How does a protein grip a surface where greasy side chains lie right beside charged ones? Covering a leucine releases ordered water, but covering a carboxylate strips away partners that must be replaced. A fimbrial protein from Photobacterium leiognathi poses this problem with leucine-bearing strands bordered by acidic loops. Our binder is a nanobody, numbered sequentially rather than by an antibody scheme.

Target: MKKTSININFENCSESIESVKLKLSGNPDTIDSNTLLVNGDKYMGFSILFLTLDDEQLNLNGDAKVINFNDGKDKSITFSASLNQTTLDVSEGAFSARATFEVEYQ

Starting nanobody: QVQLVESGGGSVQAGGSLRLSCAASGSTIPIKIWGWFRQAPGKEREGVAALNAFFGTTYYADSVKGRFTVSLDNAKNTVYLQMNSLKPEDTALYYCAARTRLARRLLRPSAYDYWGQGTQVTVSA

Every structure and binding effect here is computed, and none is measured. Each step makes replacements in the best design so far, the parent.

Q: The binder's F55, in CDR2, rests against target M1, K3 and D55. What does F55Y do?

A: Predicted binding is weaker, and we keep the parent. No reliable pose emerges, so we can only suspect that the added hydroxyl is awkward to accommodate.

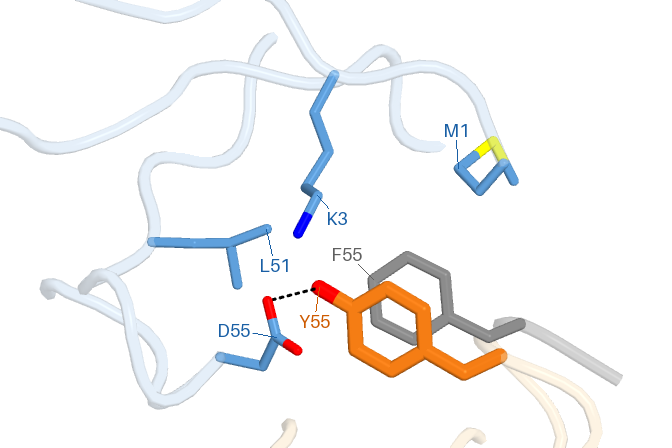
F55Y near target M1, K3, L51 and D55, with the old side chain gray, the new one orange and target residues blue. Each close-up shows one of several predicted models, with close polar atoms joined by dashes; the text follows the consensus of the predictions, so the two can differ.

Q: In CDR3, R104 lies against target D54 and E56, forming a salt bridge with D54. What about R104N?

A: The replacement is predicted to be neutral and is not kept. Asparagine hydrogen bonds to D54, while binder L102 gains a backbone hydrogen bond with target Q57. These may offset the lost salt bridge.

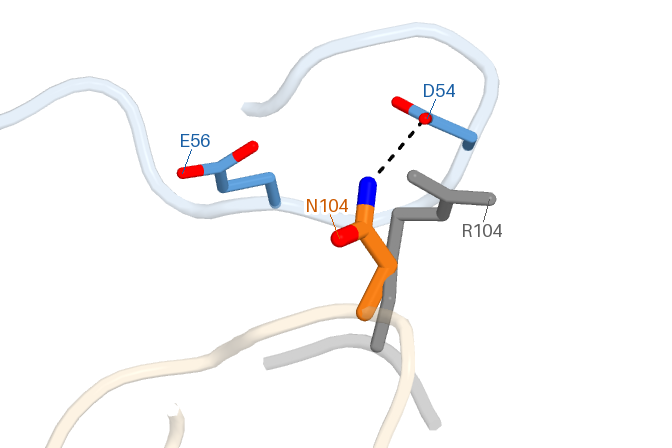
R104N beside target D54 and E56.

Q: CDR3's L102 touches target L51. How does L102V fare?

A: The calculation disfavors it and finds no dependable pose. Valine is shorter and branches closer to the backbone, which may not suit the loop as it stands.

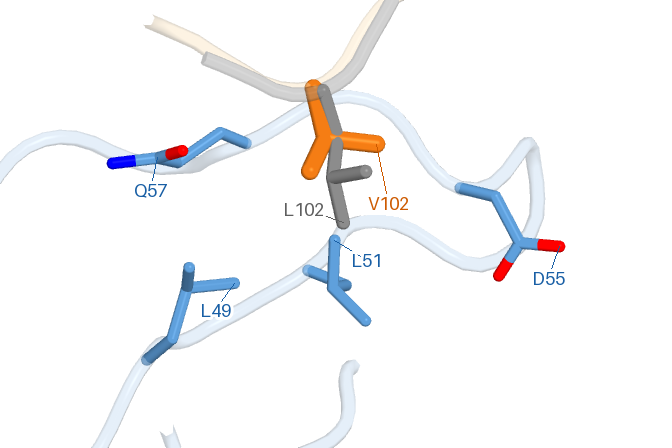
L102V with target L49, L51, D55 and Q57.

Q: CDR1's K32 forms a salt bridge with target D32, touches L49 and hydrogen bonds to N84. Binder R101, L102 and R104 meet target Q57, L51 and the D54/E56 pair, respectively. What follows from K32E/R101L/L102G/R104P?

A: Predicted affinity falls sharply, with no trustworthy pose. Glutamate facing D32 could be repulsive, and glycine and proline could reshape CDR3, but we cannot apportion the blame.

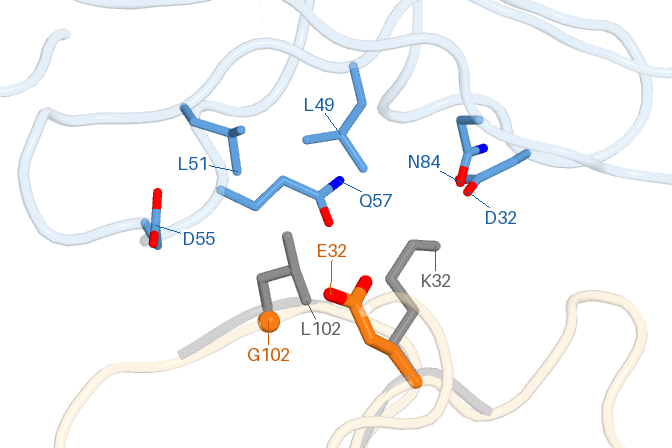
K32E and L102G laid onto the parent's pose, near target D32, L49, L51 and Q57.

Q: Suppose the binder's L102, against target L51, becomes aromatic through L102F?

A: This is predicted to be strongly deleterious. The pose is uncertain, though a plausible reading is that the ring is too bulky here.

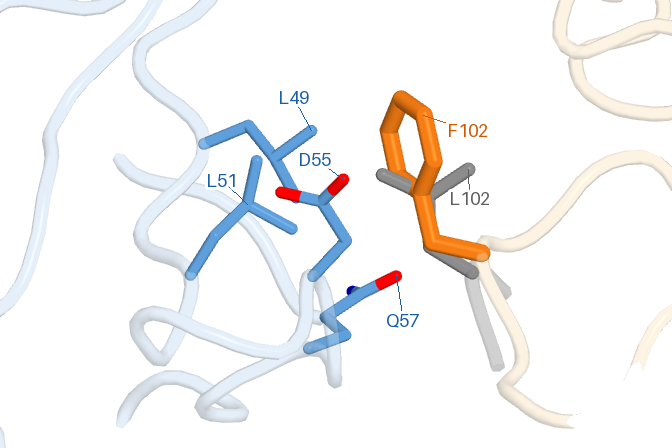
L102F among target L49, L51, D55 and Q57.

Q: Binder R101 leans on target Q57. What happens with R101G?

A: Predicted affinity falls, and the complex cannot be placed with confidence. Glycine offers no side chain to Q57 and may also loosen the loop.

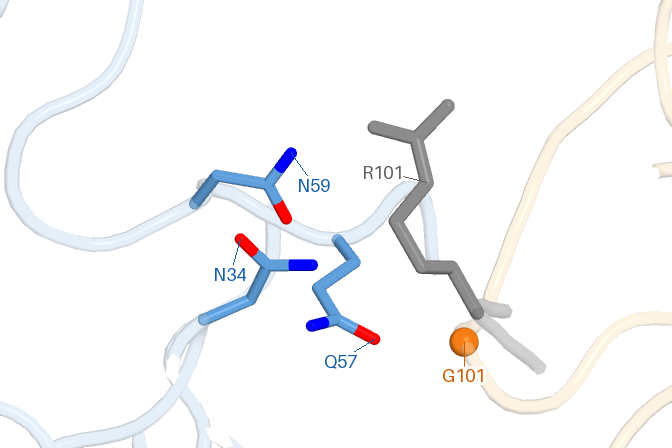
R101G near target N34, Q57 and N59.

Q: CDR3's A103 only grazes target D55 and E56. What does A103R bring?

A: Weaker predicted binding, without a credible pose, so the starting design remains the parent. Nearby acids evidently do not guarantee a home for arginine, perhaps because of its length.

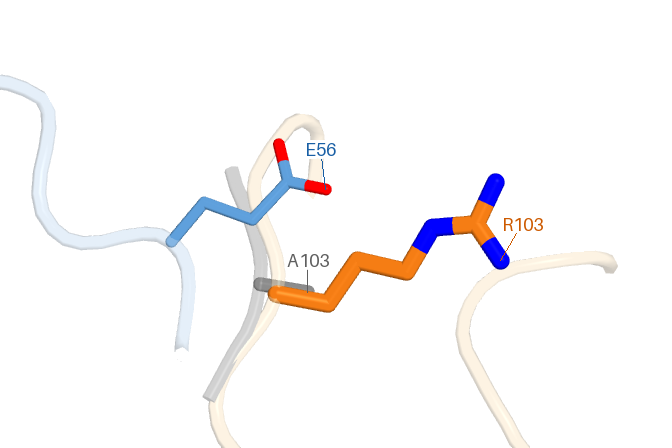
A103R beside target E56.

Q: CDR1's P30 brushes target Q85 and T86, and binder R101 contacts Q57. What of P30L/R101E?

A: The pair is predicted to be neutral and is set aside. Leucine settles against Q85 and T86, while glutamate keeps the Q57 contact and hydrogen bonds to target N34. Position 101 apparently need not be positive.

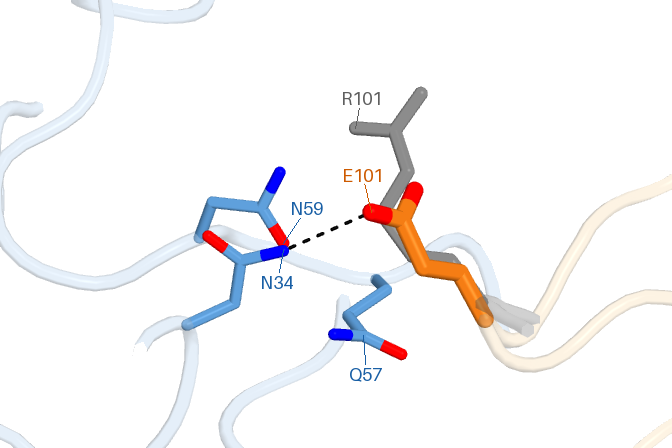
R101E with target N34, Q57 and N59.

Q: With binder R101 on target Q57 and L102 on L51, what does R101T/L102V do?

A: Predicted binding is much stronger, and this becomes the parent. Threonine still contacts Q57. Valine touches L51 and uses its backbone to hydrogen bond with Q57, including to that residue's backbone. Binder K32 loses its contacts with target L49 and N84.

Both new residues are beta-branched and tend toward extended conformations, which may present the backbone for pairing. Yet L102V alone is disfavored and R101T is untested alone, so the credit belongs to the pair.

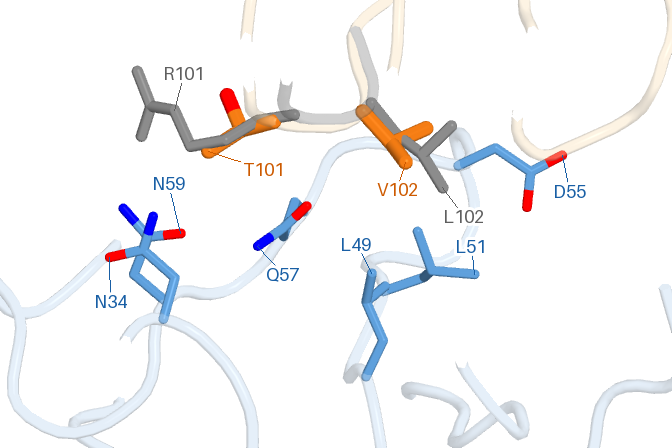
R101T/L102V with target N34, L49, L51 and Q57.

Q: In this parent, R104 still touches target D54 and E56, with a salt bridge to D54. What does R104N do here?

A: The calculation favors it, and we carry it forward. Asparagine hydrogen bonds to D54, including its backbone, and lies against E56, to which its own backbone bonds. Binder F55 also reaches target L51. The altered loop may position a short polar side chain better than before.

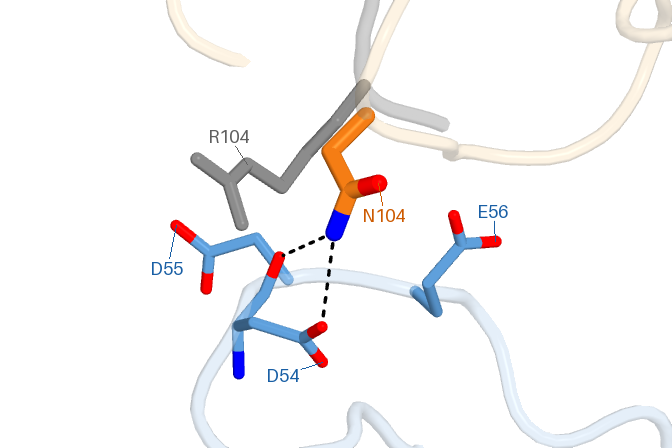
R104N beside target D54, D55 and E56.

Q: Binder I29 now touches target D32; F55 touches M1, K3, L51 and D55; A103 skims D55 and E56; and N104 bonds to D54 and E56. What about I29Y/F55L/A103T/N104R?

A: Predicted affinity rises, giving a new parent. Y29 lies along target T86, T87 and L88 and hydrogen bonds to the L88 backbone. L55 covers M1 and D55, T103 hydrogen bonds to E56, and R104 rests on D54 while keeping the backbone bond to E56. Binder F54 gains target L51, and K32 regains L49. Threonine's short hydroxyl-bearing side chain plausibly suits the carboxylate, but no single replacement can claim the gain.

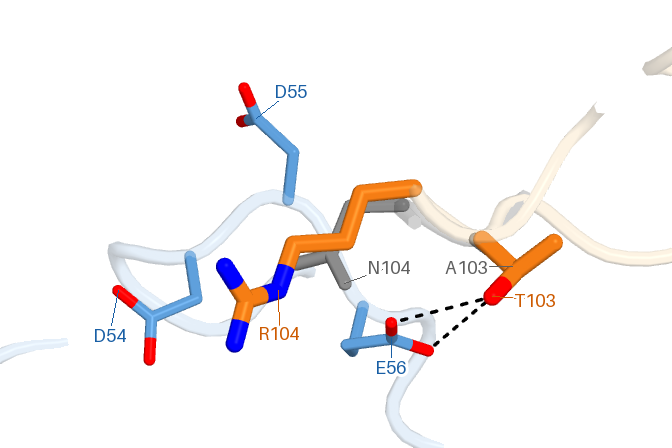
A103T and N104R with target D54, D55 and E56.

Q: Binder Y29 lines target T86 to L88, K32 pairs with D32, V102 meets L51 and Q57, and R104 meets D54 and E56. How does Y29I/K32H/V102R/R104L fare?

A: It is heavily disfavored by the calculation and yields no convincing pose. Histidine may forfeit the salt bridge, while arginine beside a leucine and leucine beside acids look mismatched. Their separate effects are unknown.

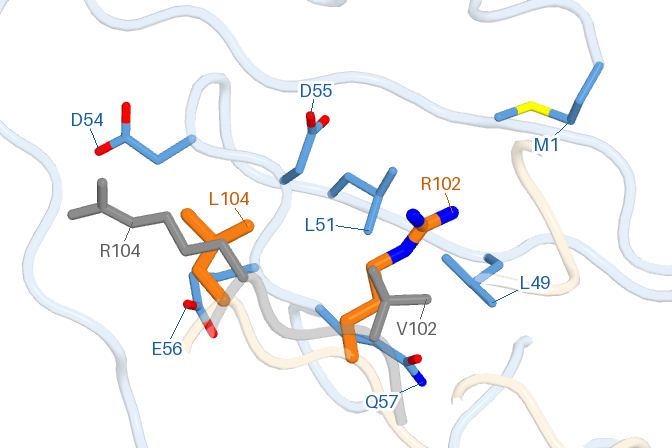
V102R and R104L laid onto the parent's pose, near target L51, D54, E56 and Q57.

Q: Binder R104 contacts target D54 and E56, while R105 hardly reaches E56. What comes of R104N/R105G?

A: Predicted binding is far weaker. The nanobody shifts: N104 moves onto target Q57 and bonds to its backbone, G105 makes no lasting contact, and Y29 leaves T86 and T87 and loses its bond to L88. Losing the hold on the acidic loop may unsettle the whole pose.

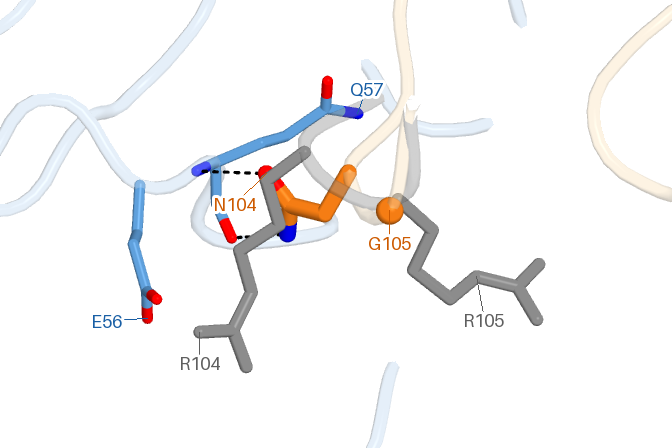
R104N/R105G near target E56 and Q57, with the parent laid onto the new pose.

Q: The binder's L55 sits against target M1 and D55. What does L55Y do?

A: Predicted affinity falls steeply. Tyrosine touches and hydrogen bonds to target K3 and D55 but gives up M1, and binder Y29 again loses its T86, T87 and L88 contacts. The new bonds may not repay the lost nonpolar contact and the cost of shedding water.

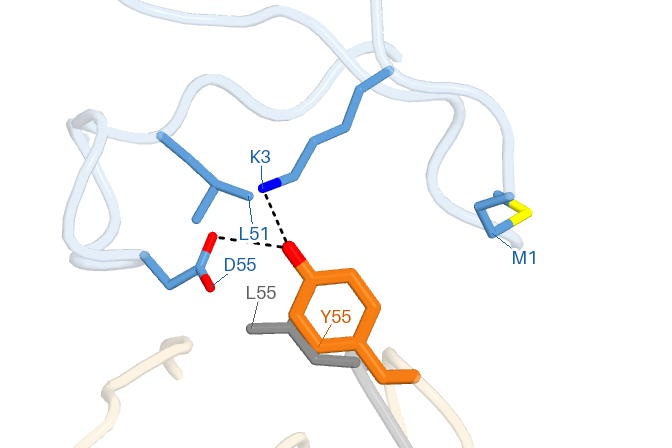
L55Y with target M1, K3, L51 and D55.

Q: Starting again from L55 on target M1 and D55, and R104 on D54 and E56, what about L55Y/R104N?

A: The combination is predicted to be deleterious, though less so than L55Y alone. Y55 again bonds to K3 and D55, N104 bonds to the D54 backbone and keeps the link to E56, and binder F54 loses target L51. Y29 holds its place, which may soften the loss.

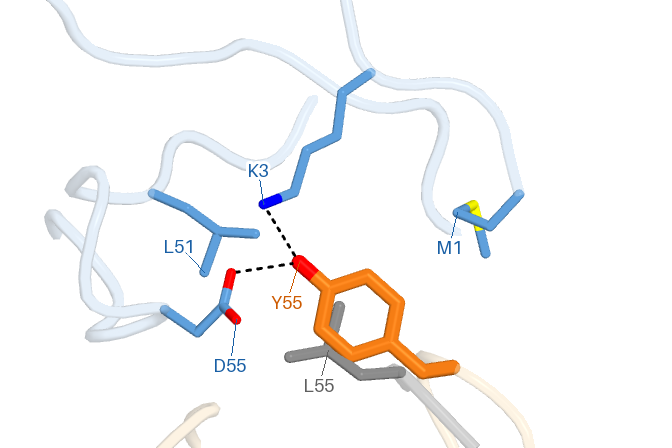
L55Y, from the double replacement, near target M1, K3, L51 and D55.

Q: And R104N by itself, at the residue facing target D54 and E56?

A: Predicted binding is much weaker, so the parent stays. The pose shifts as it does with R104N/R105G, taking N104 to Q57, so that shift does not require the glycine. One replacement is thus predicted to be neutral, beneficial or deleterious in different parents, presumably because its neighbors determine where it lands.

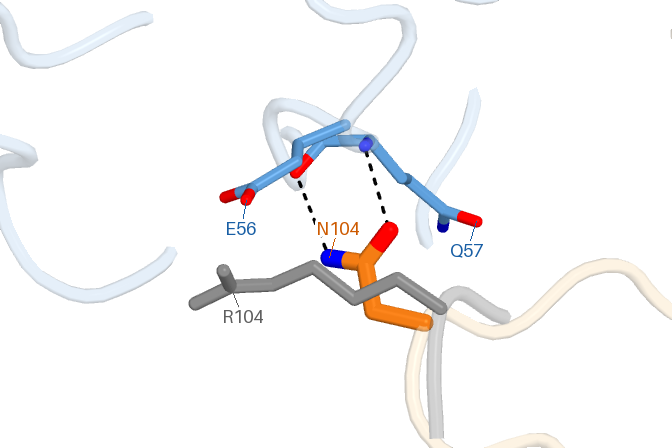
R104N near target E56 and Q57, with the parent laid onto the shifted pose.

Q: CDR3's T100 makes only glancing contact with target N34 and Q57. What does T100E do?

A: The calculation disfavors it. Glutamate finds no stable partner, and although binder R104 gains a salt bridge with target D54, Y29 slips over to target I31 and D32. The contacts offer no clear cause, but extra negative charge may be unwelcome here.

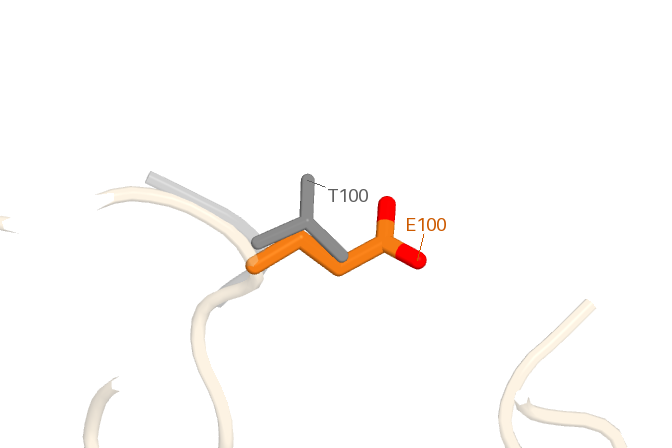
T100E, with no target residue close enough to draw.

Q: Binder Y29 lies along target T86, T87 and L88, bonding to the L88 backbone. What about Y29V?

A: Predicted affinity is essentially unchanged, and the parent is retained. Valine touches target D32 instead, and binder K32 loses L49. The tyrosine's contacts therefore seem dispensable, and their loss in earlier steps may be more symptom than cause.

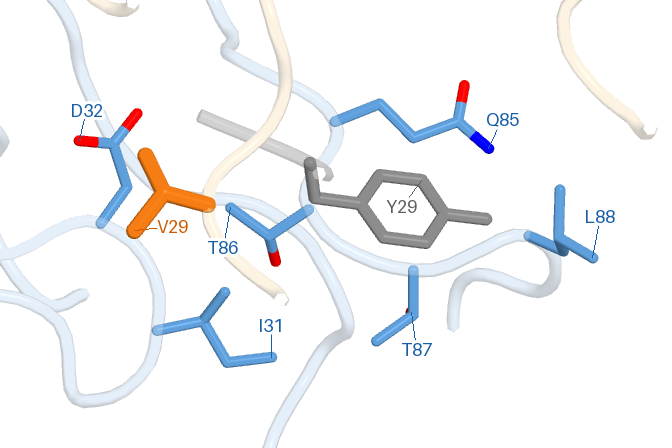
Y29V with target I31, D32, T86, T87 and L88.

Q: Binder L55 contacts target M1 and D55, and R105 just brushes E56. How does L55I/R105K fare?

A: These conservative replacements are predicted to be strongly deleterious. Isoleucine keeps D55 but loses M1, and lysine has no persistent contact. Branching near the backbone may spoil the fit at 55, though neither replacement is tested alone.

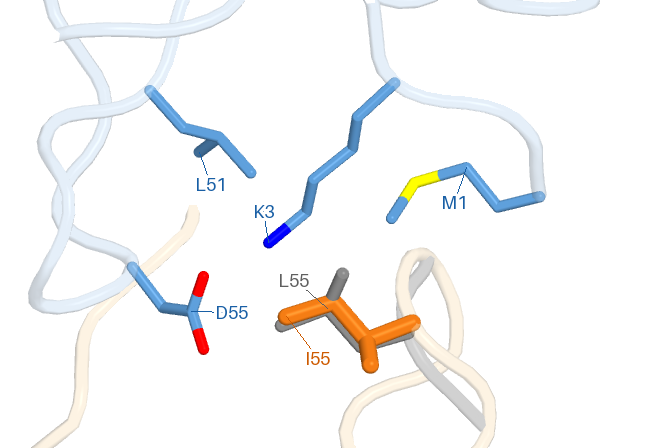
L55I near target M1, K3, L51 and D55.

The best design overall is the parent produced by I29Y/F55L/A103T/N104R. It differs from the start by I29Y/F55L/R101T/L102V/A103T, with a confidently modelled interface and much stronger predicted binding.

Final nanobody: QVQLVESGGGSVQAGGSLRLSCAASGSTYPIKIWGWFRQAPGKEREGVAALNAFLGTTYYADSVKGRFTVSLDNAKNTVYLQMNSLKPEDTALYYCAARTTVTRRLLRPSAYDYWGQGTQVTVSA

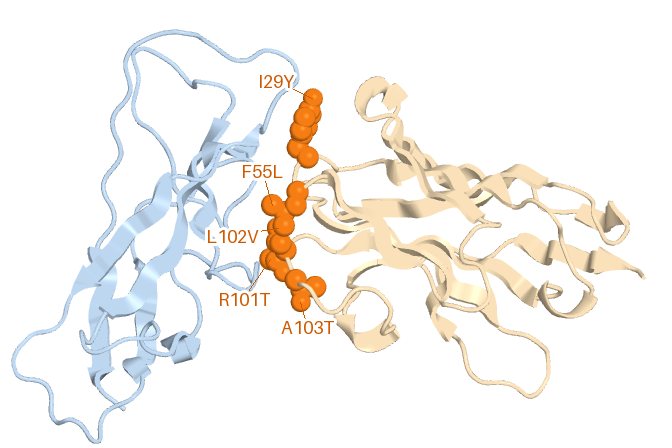
The final complex, with the target pale blue, the binder pale orange and side chains that differ from the start as orange spheres.

What, then, does this target want? The predictions favor nonpolar cover for its strands and short polar links to its acidic loop. Binder F54, never varied, spans target M1, L49, L51, S82 and N84, and leucine at 55 covers M1. In CDR3, they favor T101 together with V102, touching L51 and pairing backbone with Q57, then threonine at 103 facing E56. Arginine at 104 suits this final setting. K32 keeps its salt bridge with target D32, though it is never tested alone, and position 29 accepts tyrosine or valine.

The calculations discourage tyrosine at 55, glutamate at 100, glycine at 101, bulky residues at 102 and arginine at 103. They also warn against judging a replacement by its hydrogen bonds, or assuming that its effect carries over from one parent to another.